Student: A tyrosine sits on a helix at this site in the endonuclease domain of the Mungbean yellow mosaic virus replication-associated protein.

The target is: AINAKNYFLTYPRCPLTKEDVLEQLLALSTPVNKKFIRVCRELHEDGEPHLHVLLQFEGKLQTKNERFFDLVSPTRSTHYHPNIQAAKSASDVKSYMDKDGDVLDHGSF

The starting minibinder is: NPPPPMMKFLNFLKEALIKRVKKSRAKPSLRERIVRFFERADREAEKSGDEELIAAYAQEAMDLLDELDDEQ

Computed backbone of the complex, before any changes:
Amino acid sequence: AINAKNYFLTYPRCPLTKEDVLEQLLALSTPVNKKFIRVCRELHEDGEPHLHVLLQFEGKLQTKNERFFDLVSPTRSTHYHPNIQAAKSASDVKSYMDKDGDVLDHGSF
Amino acid sequence: NPPPPMMKFLNFLKEALIKRVKKSRAKPSLRERIVRFFERADREAEKSGDEELIAAYAQEAMDLLDELDDEQ
């Protein structure tokens, strides 16, 4: 189980748009309010799209469900499971994401 | 073959750790844990393309950065 305010999510080979990703994450029912979400889309060196998400909550979110942050294709036929990282501070993650420039932000950091 | 996506992030975190250690006066026990982290990560990252293992090292690096920041 993870109990953290900041989540860094990496979705390999995920072709969803930044807007679709944000919409799905905002729709998640969480007992703690979402404070800041940054979605970054990156083309990996092999040409495959990857998505990175910084998801910051107002307080610590506890999750035992490894699939809680899974995203789905528009037809719901494909699921995209992320690598999940958690931290007390989001500053290093945000700095890492700043270099790509292809970001969509929601909320206040 | 391009490296796994998490390898780029792990390398970023390793650089962040180096910079933070140079700027802070971490306790000896924390400095020793950071040294051991680099020894293990360097050894295994050189031979591994295992995304799950790389992600585990990335998490350890983030935890160490958090601990360094807490000591400030």

How do they meet?

Tutor: The binder's first helix lies against that tyrosine, target Tyr96, while its third follows the strand around target Gln85. Every structure and binding effect here is a computed estimate, presumably sensible but never measured.

Student: What happens with binder mutations Met62 to Tyr and Asp66 to Gly?

Tutor: The modelled interaction gets far weaker. Met62 rests against target Gln85 and Ala87, and Asp66 hydrogen-bonds to the target's Lys88 backbone. The mutant has no reliable placement, so crowding by tyrosine or helix loosening by glycine remain guesses.

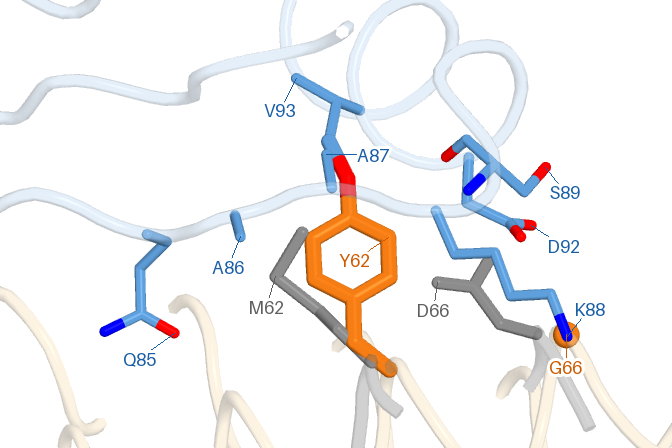
Met62 to Tyr and Asp66 to Gly, old side chains gray and new orange, with target Gln85, Ala87 and Lys88 in blue. Throughout, dashed lines are the polar contacts of just the one model drawn; the text follows the consensus of the predictions, so the two can differ.

Student: And Lys47 to Ala with Ala58 to Ser?

Tutor: Predicted binding is about unchanged. Position 47 makes no lasting contact. Ser58 gains a hydrogen bond to target Gln85, perhaps offset by binder Met6 losing contact with target Asn83 and Gln85.

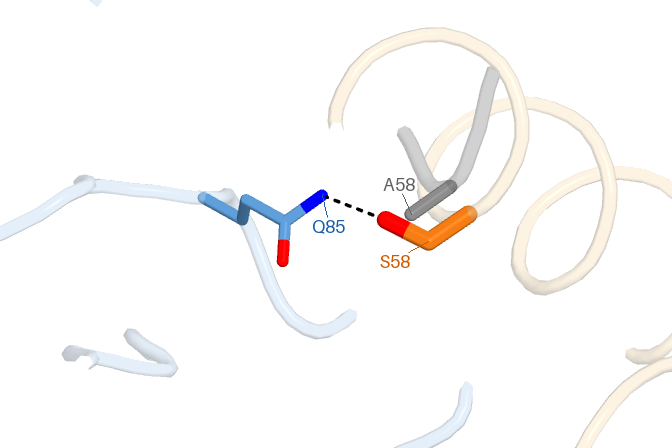
Ala58 to Ser, with target Gln85.

Student: Pro3 to Phe and Lys27 to Arg?

Tutor: The modelled interaction holds steady. Phe3 loses proline's backbone hydrogen bond to target His44, while binder Asn1 gains a bond to target Asp46. Position 27 stays outside the interface.

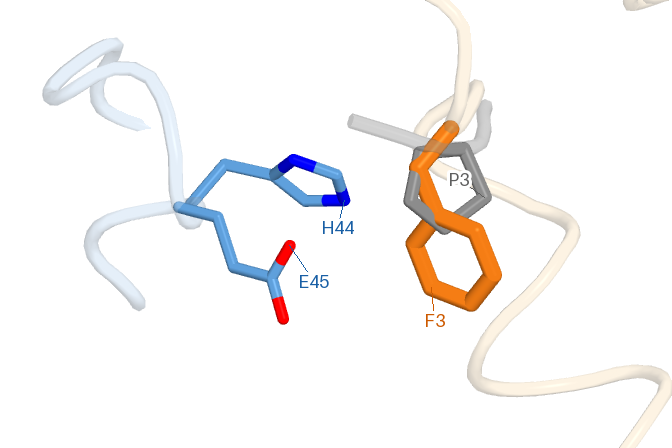
Pro3 to Phe, with target His44 and Glu45.

Student: What about Pro5 to Leu, Met6 to Asn and Ala55 to His?

Tutor: The prediction hardly moves. Leu5 trades target His44 for Thr10 and Pro12, and His55 hydrogen-bonds to target Asn83 and Gln85. Asn6 gives up methionine's packing, which may cancel any gain.

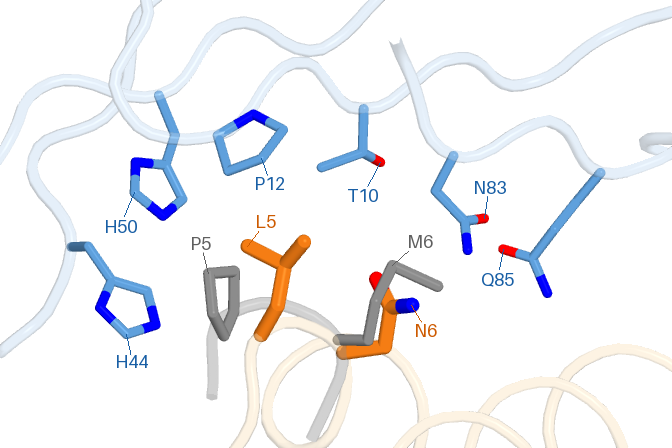
Pro5 to Leu and Met6 to Asn, with target Thr10, His50 and Asn83.

Student: Arg20 to His and Ala58 to Asn?

Tutor: These are predicted to impair binding. Arg20 forms a salt bridge with target Asp92, which a shorter, mostly neutral histidine would struggle to keep. That is an inference, since the new arrangement is uncertain.

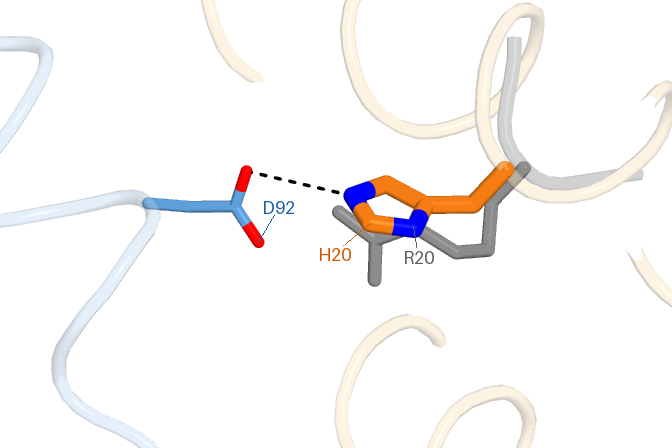
Arg20 to His, with target Asp92.

Student: Lys8 to Asp with Lys47 to Ala?

Tutor: Modelled binding stays about level. Lys8 pairs with target Glu42, whereas Asp8 pairs with target Lys99 and hydrogen-bonds to target Tyr96. Apparently either charge can find a partner here.

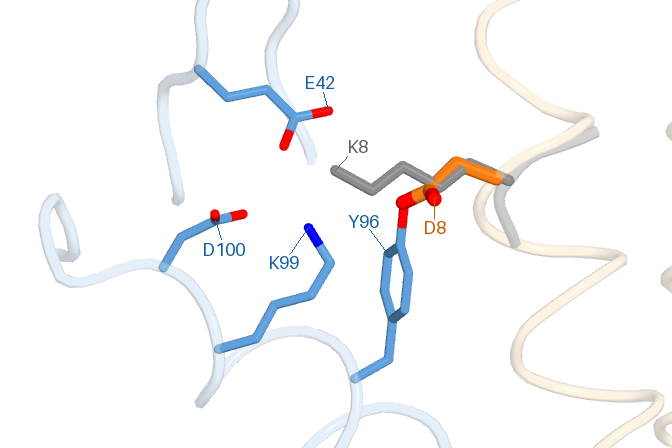
Lys8 to Asp, with target Glu42, Tyr96 and Lys99.

Student: How about Pro3 to Tyr and Pro5 to Asp?

Tutor: The modelled interaction gets stronger, and this design becomes the parent sequence. Tyr3 exchanges the backbone bond to target His44 for packing against target Pro12. Asp5 hydrogen-bonds to target His50 and touches target His52, suggesting that a carboxylate suits these histidines.

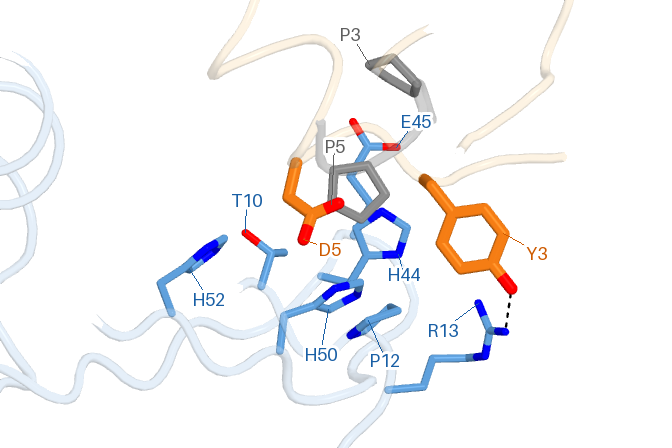
Pro5 to Asp and Pro3 to Tyr, with target Pro12, His50 and His52.

Student: Lys8 to Arg and Ala16 to Leu?

Tutor: The pair is predicted to improve binding, and both carry forward. Arg8 keeps the salt bridge to target Glu42. Leu16 lies against target Asp92, which alanine scarcely reaches, so added surface contact may help.

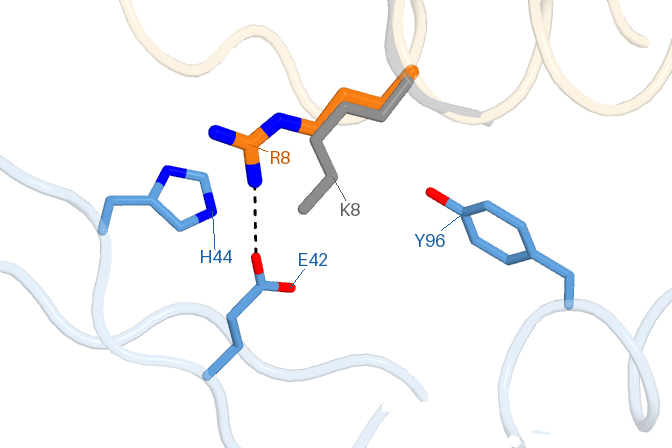
Lys8 to Arg, with target Glu42 and Tyr96.

Student: Met6 to Asn with Ala55 to Tyr?

Tutor: Predicted binding becomes much weaker. Asn6 abandons methionine's contacts with target Thr10 and Asn83. Tyr55 takes them over, but binder Asp5 and Gln59 lose hydrogen bonds to target His50 and Gln85, suggesting a shifted fit.

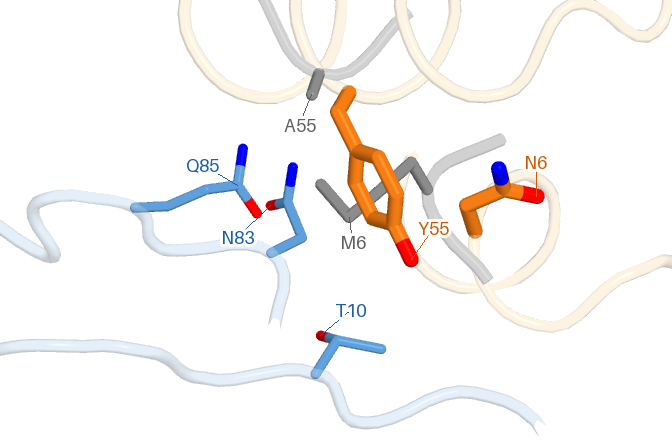
Ala55 to Tyr and Met6 to Asn, with target Thr10, Asn83 and Gln85.

Student: Leu16 to Arg and Gln59 to His?

Tutor: They are predicted to impair binding greatly. Arg16 gains a salt bridge to target Asp92, but His59 leans on target Lys88 and loses glutamine's backbone hydrogen bonds with target Gln85 and Ala86. That loss seems the likelier cause.

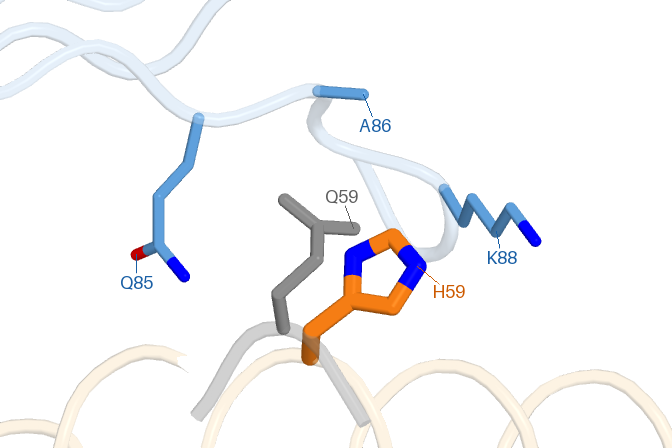
Gln59 to His, with target Gln85, Ala86 and Lys88.

Student: What about Lys47 to Ala and Met62 to Leu?

Tutor: Modelled binding gets stronger, so both join the parent sequence. Leu62 only grazes target Gln85, where methionine packs, and binder Gln59 now settles against it. Ala47 has no steady partner, and these contacts don't clearly explain the gain.

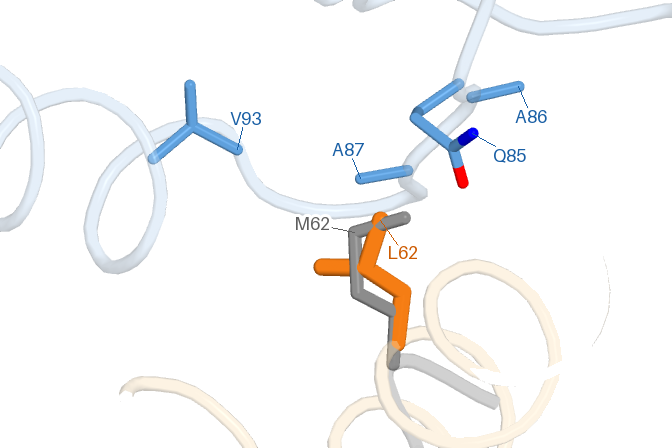
Met62 to Leu, with target Gln85, Ala87 and Val93.

Student: Gln59 to Lys and Asp70 to Trp?

Tutor: The modelled interaction weakens sharply. Lys59 loses the hydrogen bonds with target Gln85 and Ala86, and Trp70 loses the salt bridge to target Lys88. Either loss could matter.

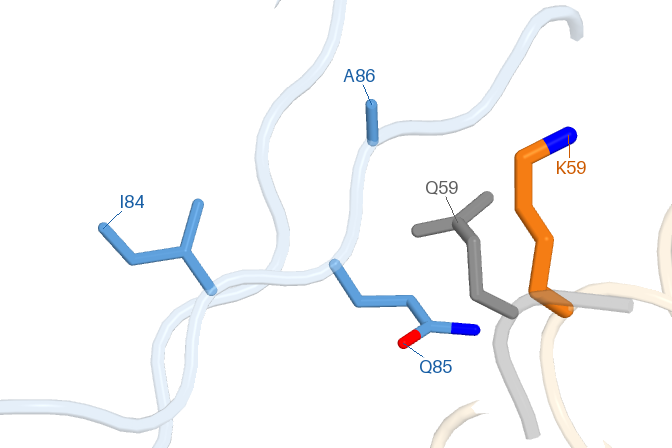
Gln59 to Lys, with target Gln85 and Ala86.

Student: Tyr3 to Ile with Ala58 to Leu?

Tutor: Weaker binding is predicted. Ile3 drops tyrosine's contacts with target Pro12 and Arg13. Leu58 reaches target Gln85, but binder Ala55 loses its backbone bond there, possibly through crowding.

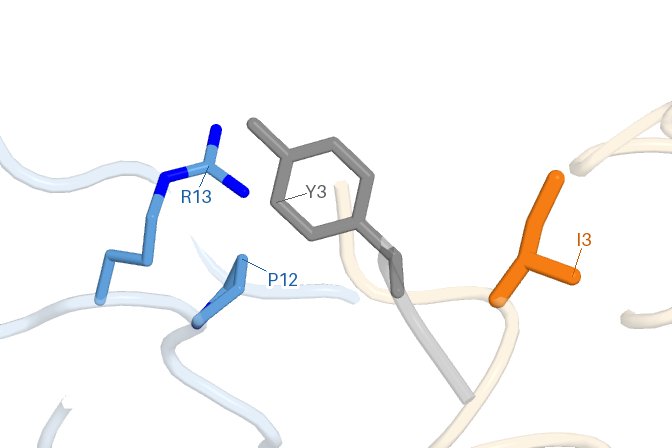
Tyr3 to Ile, with target Pro12 and Arg13.

Student: Arg8 to Pro, Arg20 to Tyr and Glu51 to Pro?

Tutor: Together they are predicted to impair binding. The salt bridges to target Glu42 and Asp92 vanish, although Tyr20 hydrogen-bonds to the latter. Pro51 loses a bond to target Asn83, and prolines may also distort the helices.

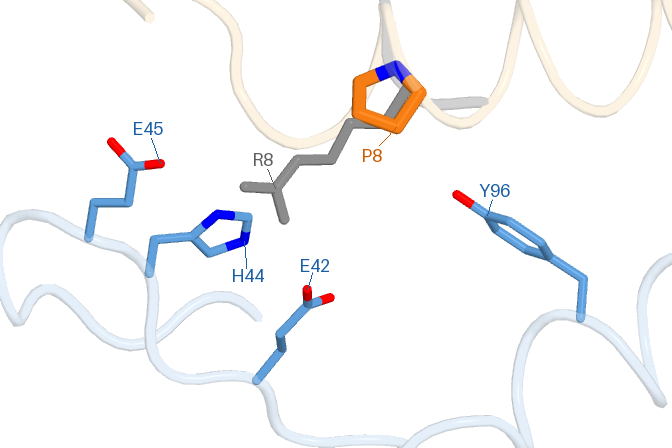
Arg8 to Pro, with target Glu42 and Tyr96.

Student: And Tyr3 to Pro, Asp5 to Pro and Arg8 to Lys?

Tutor: The modelled interaction gets far weaker. Lys8 still pairs with target Glu42, and Pro3 regains its backbone bond to target His44. The likelier costs are losing Tyr3's packing and Asp5's hydrogen bonds to target His44 and His50.

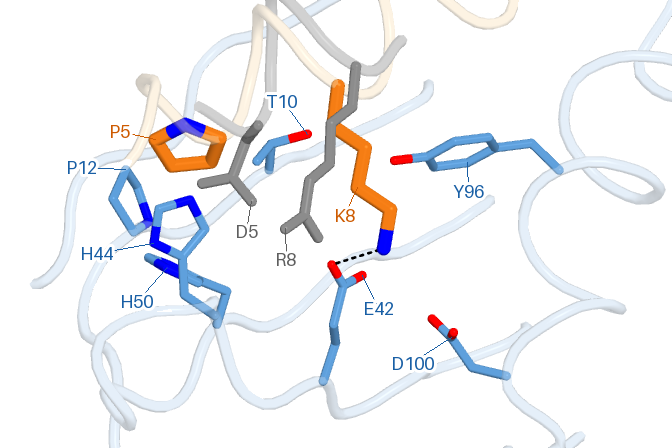
Asp5 to Pro and Arg8 to Lys, with target Glu42, His44 and His50.

Student: Phe9 to Trp, Leu16 to Arg and Glu51 to Tyr?

Tutor: These are predicted to improve binding, giving a new parent sequence. Trp9 keeps phenylalanine's contacts with target Phe8 and Tyr96, adds target Val93, and hydrogen-bonds to target Gln85, presumably through its ring NH. Arg16 forms a salt bridge with target Asp92, while Tyr51 replaces a hydrogen bond to target Asn83 with packing. No single mutation can take the credit.

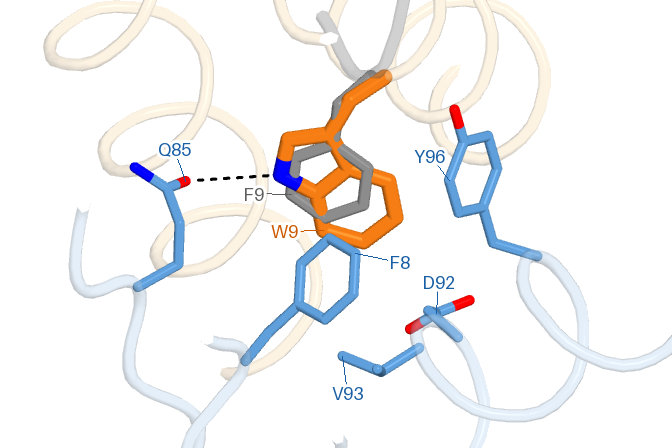
Phe9 to Trp, with target Phe8, Gln85, Val93 and Tyr96.

Student: Trp9 to Phe, Arg16 to Gln and Ala55 to Pro?

Tutor: Modelled binding gets slightly weaker. Phe9 loses target Val93 and Gln85, and Gln16 loses the charge pair with target Asp92, while Pro55 preserves the backbone bond to target Gln85. The small cost suggests that neither Trp9 nor Arg16 is essential.

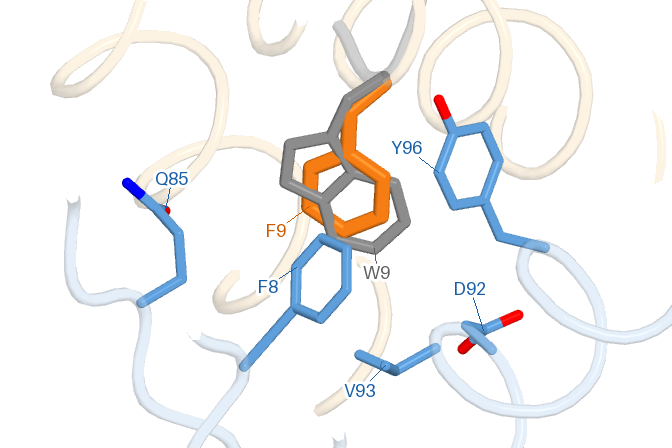
Trp9 to Phe, with target Gln85, Val93 and Tyr96.

Student: Trp9 to Phe, Gln59 to Tyr and Asp63 to Tyr?

Tutor: A much weaker interaction is predicted, with no dependable structure to inspect. Asp63 only brushes target Ala86, and Phe9 is tolerated in earlier designs, so suspicion falls on losing Gln59's hydrogen bonds or adding bulk beside the target strand.

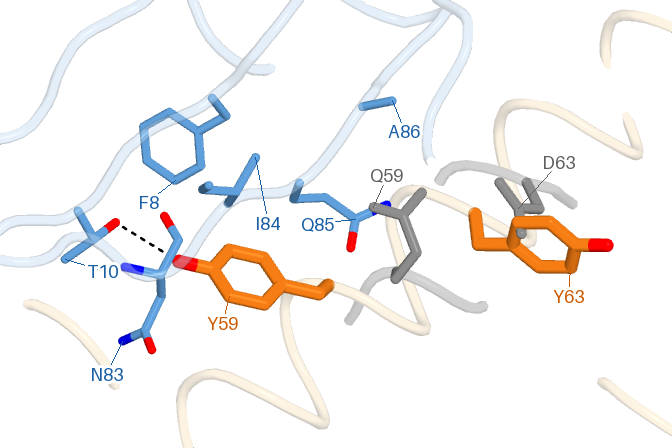
Gln59 to Tyr and Asp63 to Tyr, with target Gln85 and Ala86.

Student: Which design is best overall?

Tutor: The one that introduces Trp9, Arg16 and Tyr51, retaining Tyr3, Asp5, Arg8, Ala47 and Leu62. Its predicted binding is far stronger than the starting design's, and its interface is confidently modelled.

Its sequence is: NPYPDMMRWLNFLKERLIKRVKKSRAKPSLRERIVRFFERADREAEASGDYELIAAYAQEALDLLDELDDEQ

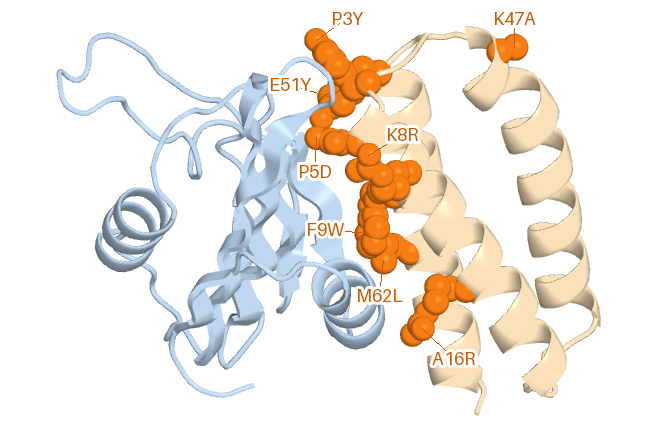
The whole complex, target pale blue and binder pale orange, with side chains that differ from the start as orange spheres.

Student: What does this target want from a binder?

Tutor: On the binder's first helix, the predictions favor aromatics at 9 and 12 against target Tyr96, and arginines at 16 and 20 beside target Asp92. They also favor aspartate at 5 by the target's histidines, together with tyrosine at 3, methionine at 6 and a charged residue at 8.

On the third helix, they favor Gln59 bonding to the target strand, as every design replacing it fares far worse. The preferred design also has tyrosine at 51, a backbone bond from Ala55, leucine at 62, and aspartates at 66 and 70 by target Lys88.

Because the mutations come in groups, these preferences are inferences. The predictions argue against removing Arg20, returning to prolines at both 3 and 5, or adding bulk that disturbs the hydrogen bonds with target Gln85 and Ala86.